# Designing an antibody Fv against a GNAT acetyltransferase

The target is a bacterial acetyltransferase of the GNAT family.

Target sequence: MSSDSAIRLRPGRASDIDAVREIERVSADRFRGTPDAWIADDEPTAPQLLAERAAQGALIVACEADDAPVASIIFRPVEDGLYIEQVDVLPSHAGRRIGAALIDAVADAARARGASALTLSTFRDVPWNAPWYARLGFEVLDVLTPGLAAIRAAHEARGLDESRRVFMRRPVL

Starting Fv, numbered sequentially along each chain: VH: QVQLVQSGAEVKKPGASVKVSCKASGYKFTGNSYVWVRQAPGQGLEWMGDLYPPNDKPFYSENFKGRVTMTRDTSTSTVYMELSSLRSEDTAVYYCARASVKKGGLVHWGQGTLVTVSS VL: DIQMTQSPSSLSASVGDRVTITCQASQDVVDELSWYQQKPGKAPKLLIYYPRLPQDGVPSRFSGSGSGQDYTLTISSLQPEDFATYYCLQTQELPKTFGQGTKLEIK

Predicted complex (target, then binder):
Amino acid sequence: MSSDSAIRLRPGRASDIDAVREIERVSADRFRGTPDAWIADDEPTAPQLLAERAAQGALIVACEADDAPVASIIFRPVEDGLYIEQVDVLPSHAGRRIGAALIDAVADAARARGASALTLSTFRDVPWNAPWYARLGFEVLDVLTPGLAAIRAAHEARGLDESRRVFMRRPVL
Amino acid sequence: QVQLVQSGAEVKKPGASVKVSCKASGYKFTGNSYVWVRQAPGQGLEWMGDLYPPNDKPFYSENFKGRVTMTRDTSTSTVYMELSSLRSEDTAVYYCARASVKKGGLVHWGQGTLVTVSS
Amino acid sequence: DIQMTQSPSSLSASVGDRVTITCQASQDVVDELSWYQQKPGKAPKLLIYYPRLPQDGVPSRFSGSGSGQDYTLTISSLQPEDFATYYCLQTQELPKTFGQGTKLEIK
Repeated sequence: MSSDSAIRLRPGRASDIDAVREIERVSADRFRGTPDAWIADDEPTAPQLLAERAAQGALIVACEADDAPVASIIFRPVEDGLYIEQVDVLPSHAGRRIGAALIDAVADAARARGASALTLSTFRDVPWNAPWYARLGFEVLDVLTPGLAAIRAAHEARGLDESRRVFMRRPVL
Repeated sequence: QVQLVQSGAEVKKPGASVKVSCKASGYKFTGNSYVWVRQAPGQGLEWMGDLYPPNDKPFYSENFKGRVTMTRDTSTSTVYMELSSLRSEDTAVYYCARASVKKGGLVHWGQGTLVTVSS
Repeated sequence: DIQMTQSPSSLSASVGDRVTITCQASQDVVDELSWYQQKPGKAPKLLIYYPRLPQDGVPSRFSGSGSGQDYTLTISSLQPEDFATYYCLQTQELPKTFGQGTKLEIK
């Protein structure tokens, strides 16, 4: 049997925002039945924020042949790196390295912008979080730069339990 | 329709305690944090503390630490703020508000509960 | 703790005027800044967050701008229902801190 349709990455646009928010909502259902089930009940990323990221060239989507988004990533500059704010893959498309391809596309954007690294924060012990990023070449940071420390403080002010989370970094080569 | 409905006004004597309730409806209760803010007559807004979703972790303002307790009851979709050892300067309108990790702001507010502390 | 200072503390303006209210933080709040409107006898209402994103249902005459330590709320054409007190709030770090408020009176 001929294999899956090729997944194509492209810049996200305003018309993708509803699909991106639905991908985020459905992907968060993975947290049901875990200590972090409350994440599945939070609302998706605001449409206005996604519109800003799209306008900045900071929203990338992965699409099927019919141009239907099945995964997305958003990022922003922090110091000399690009900080990955969110990456989501529909559960129906999990296990196909789509998330890894999106992260590699952000690395390409970092090279084009002269950024030296990718950074992110994530749950330390959730299997599809820090352990997965580690297999993609991210390393846990023991010491945070001022920009990343500011992100940690904002997470605490929003109610995230930062004692269960780590910041990670991957150099852009 | 999202609503936060607070308990009614209270009159207390110095040294007493007050417990204000805030009942949520129209959205998923467990996915949100709740914030308590007070406003003394003619004054600005003062943040009192937050109650966060994982394990109902509270974070209290140092101005109220030791006198304030914030809790939630998921079975009734209600959050509570209890302030003890009341003083006349605790006379204020007490508001509950809903916060979301995604917005960073206080998205919805209760109608307020006037607490009057007088001898 | 981050101190938030609003200017002016009060002002009077006419219907149709363009009004600006500023909020200065004692340190960089990295766009973790929101604006609230409070009408007399009512609870505050979120207007603007991430210093420029409008909350749902907020009229387009309200806009936010700024970065770092300096943020501005603008009302492009003042309406009678805009008579209120306006507050900024920083959520960059705990403790969360409000500005002292700006009372806007309509002439």

Every structure and binding outcome here comes from computation rather than experiment.

## Round 1: VL Y50L, Q92D and L94Y

In the starting design, our first reference, VL Q92 hydrogen-bonds to the backbone of target A150 and A154. VL L94 rests against target A157, and VL Y50 has no stable partner.

The variant ranks far worse and is discarded. It cannot be placed reliably on the target, so no single mutation can be blamed.

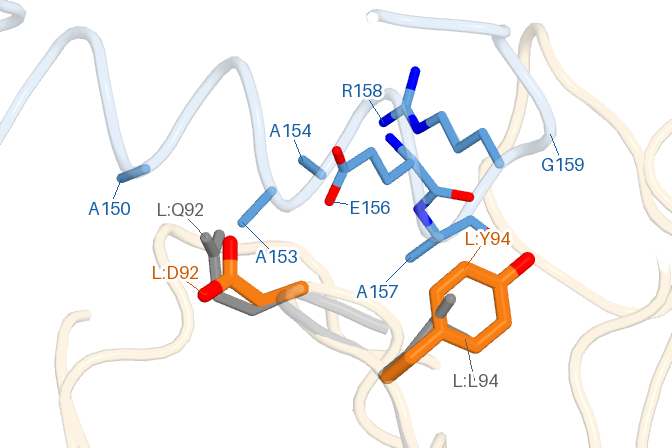
VL Q92D and L94Y, overlaid on the reference pose near target A150, A154 and A157, with old side chains gray, new ones orange and target residues blue. The close-ups each come from a single predicted structure, whose polar contacts are dashed; only those that persist from model to model count as bonds in the text.

## Round 2: VH P53M, VL Y50D and Q92E

VH P53 lies against target W38, and is mutated along with the unengaged VL Y50 and the backbone-bonding VL Q92.

This combination is predicted to be severely damaging, again with no trustworthy pose. Both variants so far make VL 92 acidic, which may suit the target's backbone poorly, but both also replace VL Y50.

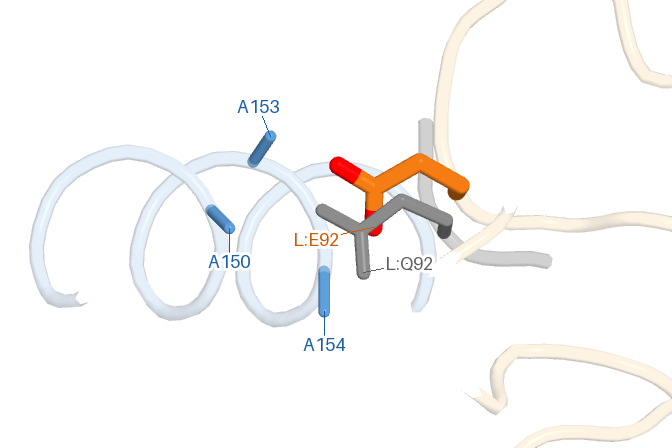
VL Q92E beside target A150, A153 and A154.

## Round 3: VH V101I and K102Q

VH V101 contacts target W38, and its backbone bonds to target R158. VH K102 forms a salt bridge with target E24 and a hydrogen bond with target Q86.

The pair is predicted to be neutral, so the reference stays. Isoleucine preserves valine's contacts, while glutamine settles against target E43, P44 and T45, perhaps offsetting the lost salt bridge.

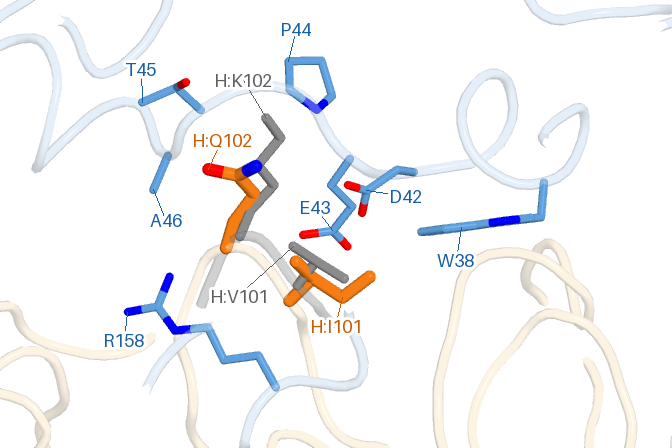
VH V101I and K102Q among target W38, E43, P44, T45 and R158.

## Round 4: VL Y50H

VL Y50, which lacks a consistent contact, now changes alone.

The ranking hardly moves, and tyrosine stays. Histidine only grazes target R158, and VL L53 loses contact with target L49 and E52. Tyrosine itself seems dispensable here.

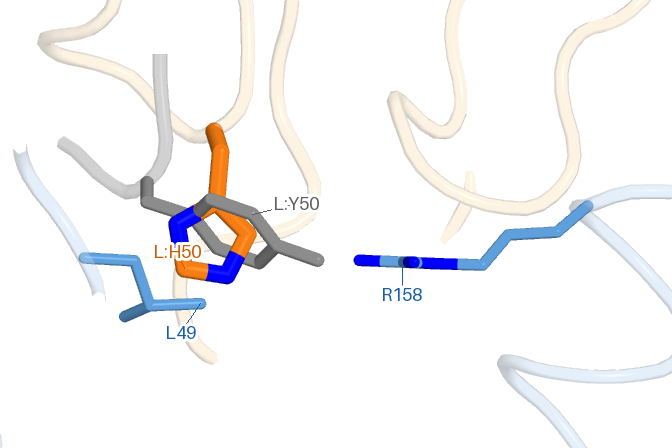
VL Y50H with target L49 and R158.

## Round 5: VH Y52N, S100T and G104D

VH Y52 hydrogen-bonds to the backbone of target A157 and leans on target R158 and G159. VH S100 skims target D42 and E43, as VH G104 does target R158.

The mutations are predicted to be tolerated, without a gain to carry forward. Asparagine retains only target G159, threonine brushes target D42, and aspartate finds no lasting partner. The tyrosine's hydrogen bond appears nonessential.

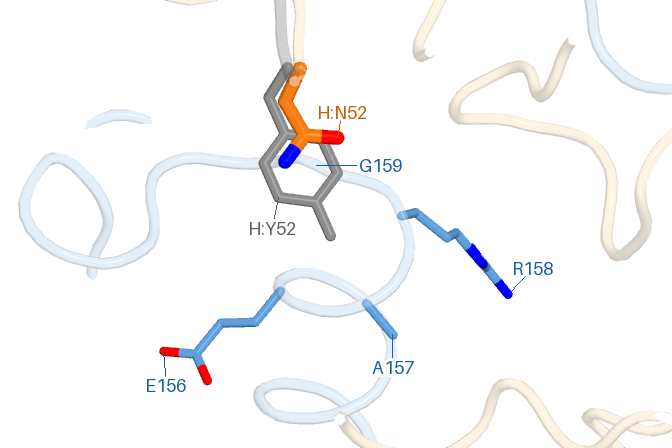
VH Y52N beside target E156 to G159.

## Round 6: VL E93D

VL E93 makes only glancing contact with target A153 and A157.

Shortening it is predicted to be neutral, leaving the reference unchanged. Aspartate sits just as loosely, suggesting that this side chain contributes little.

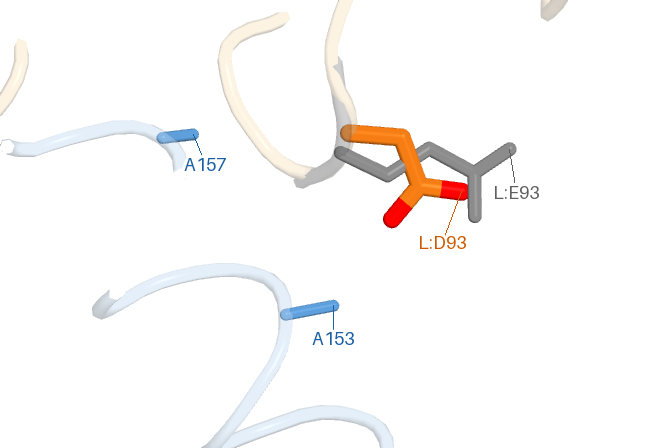
VL E93D near target A153 and A157.

## Round 7: VH Y52F

This mutation removes the hydroxyl through which VH Y52 bonds to the backbone of target A157.

The modelled interface improves, and the variant becomes the reference. Phenylalanine lies against target A157, R158 and G159. A hydroxyl must shed water to enter an interface, and its bond here may not have repaid that cost.

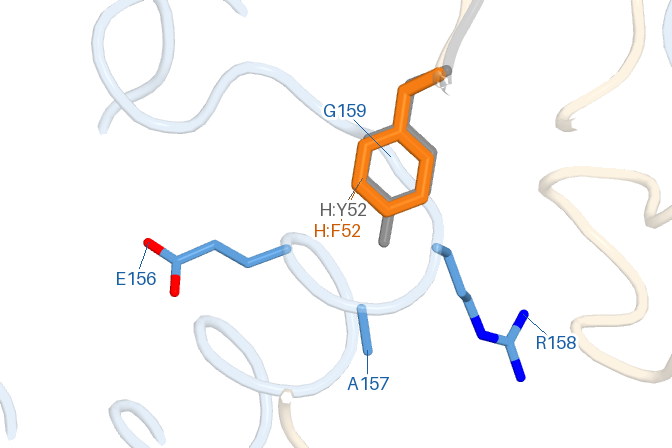
VH Y52F alongside target A157, R158 and G159.

## Round 8: VH G31S and F52H, VL E93S

VH F52 covers target A157 to G159. VH G31 lightly touches target W38, D41 and D42, and VL E93 remains peripheral.

The variant ranks about level and is not adopted. Histidine keeps only target G159, VL S93 stays marginal, and VH T30 loses its bond to target D41. New packing between VH S31 and target W38 may compensate.

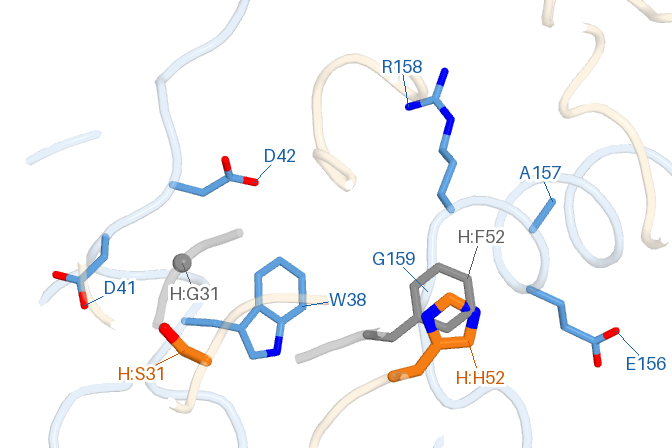
VH G31S and F52H with target W38, D41 and A157 to G159.

## Round 9: VH G31K and P53V, VL K96W

VH G31 and P53 both border target W38, while VL K96 hydrogen-bonds to the backbone of target A157.

The result is predicted to bind far worse and is dropped. The added bulk could cause crowding, but without a dependable pose the cause remains unknown.

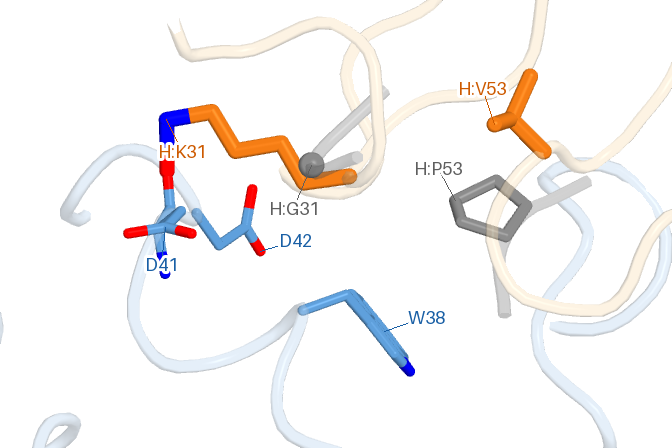
VH G31K and P53V near target W38, D41 and D42.

## Round 10: VH K102R, VL K96I

In the current reference, VH K102 pairs with target E24, and its backbone bonds to target D42 and R158. VL K96 bonds to target A157.

The predicted effect is neutral, so both lysines stay. Arginine forms a salt bridge with target D42 and a hydrogen bond with target Q86, while isoleucine scarcely reaches target A157. This acidic region seems to offer a cation alternative partners.

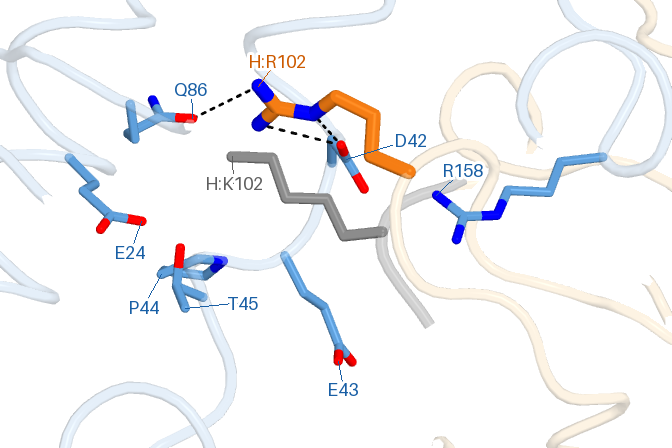
VH K102R among target E24, D42, Q86 and R158.

## Round 11: VL E32D and L94M

VL E32 forms a salt bridge with target R158 and rests on target A154. VL L94 contacts target A157.

The modelled interface deteriorates, and the reference stands. Methionine still meets target A157, and aspartate keeps the salt bridge but loses target A154. Glutamate's extra length may matter, although neither mutation is tested alone.

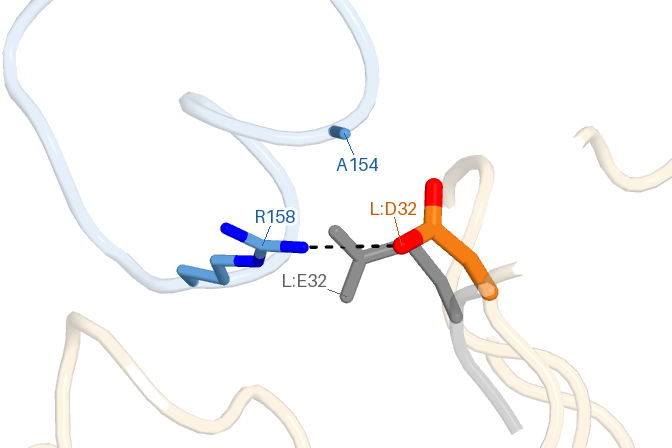
VL E32D with target A154 and R158.

## Round 12: VH T30E and K102H, VL L94W

VH T30 hydrogen-bonds to target D41, VH K102 pairs with target E24, and VL L94 touches target A157.

Predicted to be deleterious, the set is discarded. Glutamate merely grazes target W38, histidine contacts target P44, and tryptophan spans target E156 and A157. Since VH 102 tolerated uncharged glutamine, replacing a hydrogen-bond donor with an acid near target D41 is a plausible contributor.

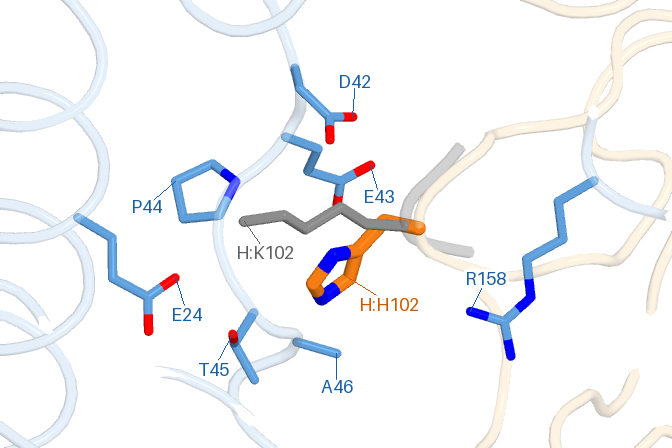
VH K102H among target E24, D42, P44 and R158.

## Round 13: VH P54V

VH P54 sits against target W38.

Valine ranks about the same and is not retained. It keeps that contact, suggesting that either small nonpolar side chain serves.

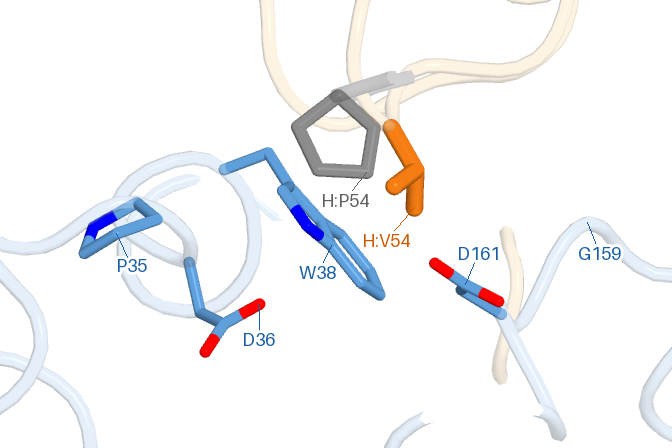
VH P54V near target P35, W38 and G159.

## Round 14: VH V101L and K103T, VL P54L

VH V101 now contacts target W38, R158 and L160. VH K103 forms a salt bridge with target E43, and VL P54 brushes target Q48.

The trio is predicted to be beneficial and enters the reference. VH L101 meets target W38 and D42 and keeps its backbone bond to target R158. VH T103 gives up the salt bridge, while the VL L54 backbone bonds to target Q48. VH F52 also shifts from target A157 and R158 toward target W38 and L160. Better nonpolar packing may explain the gain, but the credit cannot be divided.

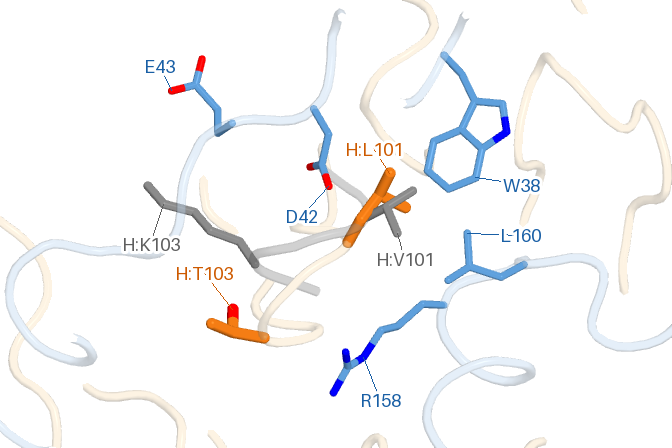
VH V101L and K103T with target W38, D42, E43, R158 and L160.

## Round 15: VH S100N, VL V30Y

VH S100 only just reaches target R158, and VL V30 is equally loose against target A150.

This variant is predicted to bind better and becomes the reference. Asparagine hydrogen-bonds to target E43, and tyrosine lies against target A150. Either or both of the larger side chains may help by closing a gap.

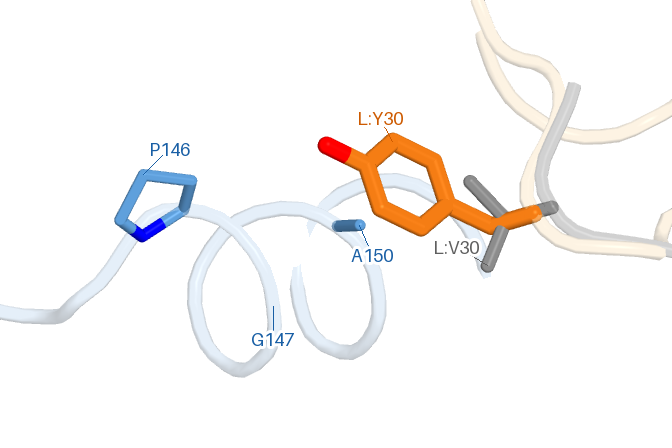
VL V30Y beside target P146, G147 and A150.

## Round 16: VL L53W

VL L53 nestles against Q48, L49 and E52 on a target helix.

Tryptophan ranks worse, so leucine stays. The ring retains those partners and adds a hydrogen bond to target E52, but VL Y50 loses a contact it now makes with target L49. The extra bulk probably disturbs neighboring packing.

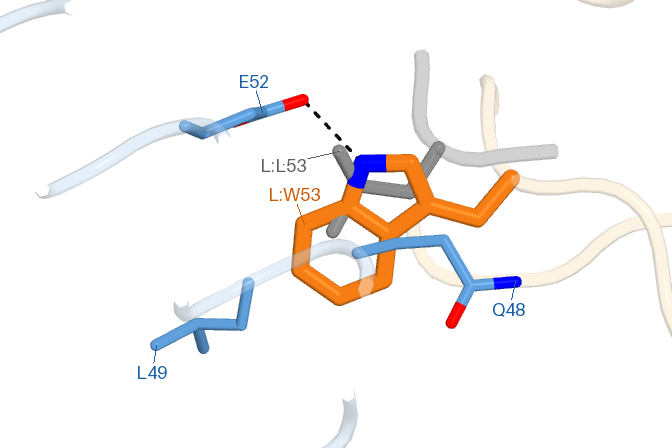
VL L53W against target Q48, L49 and E52.

## The resulting design

The best design comes from round 15 and carries VH Y52F, S100N, V101L and K103T with VL V30Y and P54L. It ranks far better than the start, with a confidently modelled interface.

Its sequence: VH: QVQLVQSGAEVKKPGASVKVSCKASGYKFTGNSYVWVRQAPGQGLEWMGDLFPPNDKPFYSENFKGRVTMTRDTSTSTVYMELSSLRSEDTAVYYCARANLKTGGLVHWGQGTLVTVSS VL: DIQMTQSPSSLSASVGDRVTITCQASQDVYDELSWYQQKPGKAPKLLIYYPRLLQDGVPSRFSGSGSGQDYTLTISSLQPEDFATYYCLQTQELPKTFGQGTKLEIK

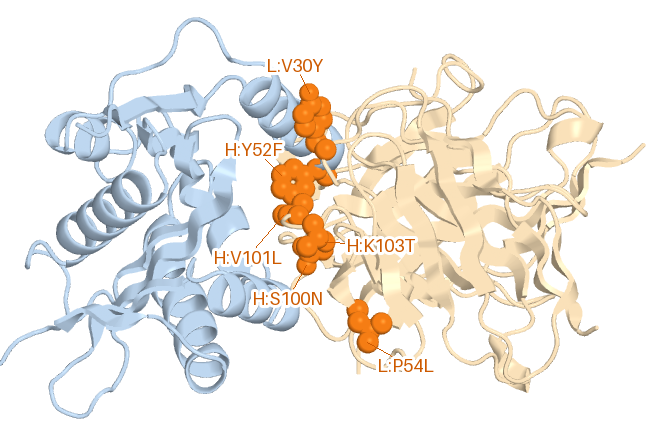
The final complex, with the target pale blue, the binder pale orange and mutated side chains as orange spheres.

## What this target wants from a binder

Around target W38 and L160, the predictions favor nonpolar side chains: phenylalanine at VH 52, an aliphatic residue at VH 101, and proline or valine at VH 54. Only VH Y52F shows a predicted gain in isolation.

Along acidic target D41 to E43, they favor hydrogen-bond donors and positive charge, supplied by VH K28, T30, R98, N100 and K102. Not every salt bridge appears necessary, as VH K102Q and K103T illustrate.

From target A150 to R158, the favored design uses VL Y30 and L94 for packing, VL Q92 and K96 for bonds to the target's backbone, and VL E32 for charge pairing. On the helix bearing target Q48 and E52, VL R52 supplies a salt bridge and VL L53 a medium-sized nonpolar contact.

The predictions argue against tryptophan at VL 53. With less certainty, because these mutations come in groups, they also discourage acids at VL 92 or VH 30, a shorter acid at VL 32, and bulky replacements at VH 31, VL 94 or VL 96. Both variants that replace VH P53 rank far worse, so proline is the cautious choice there.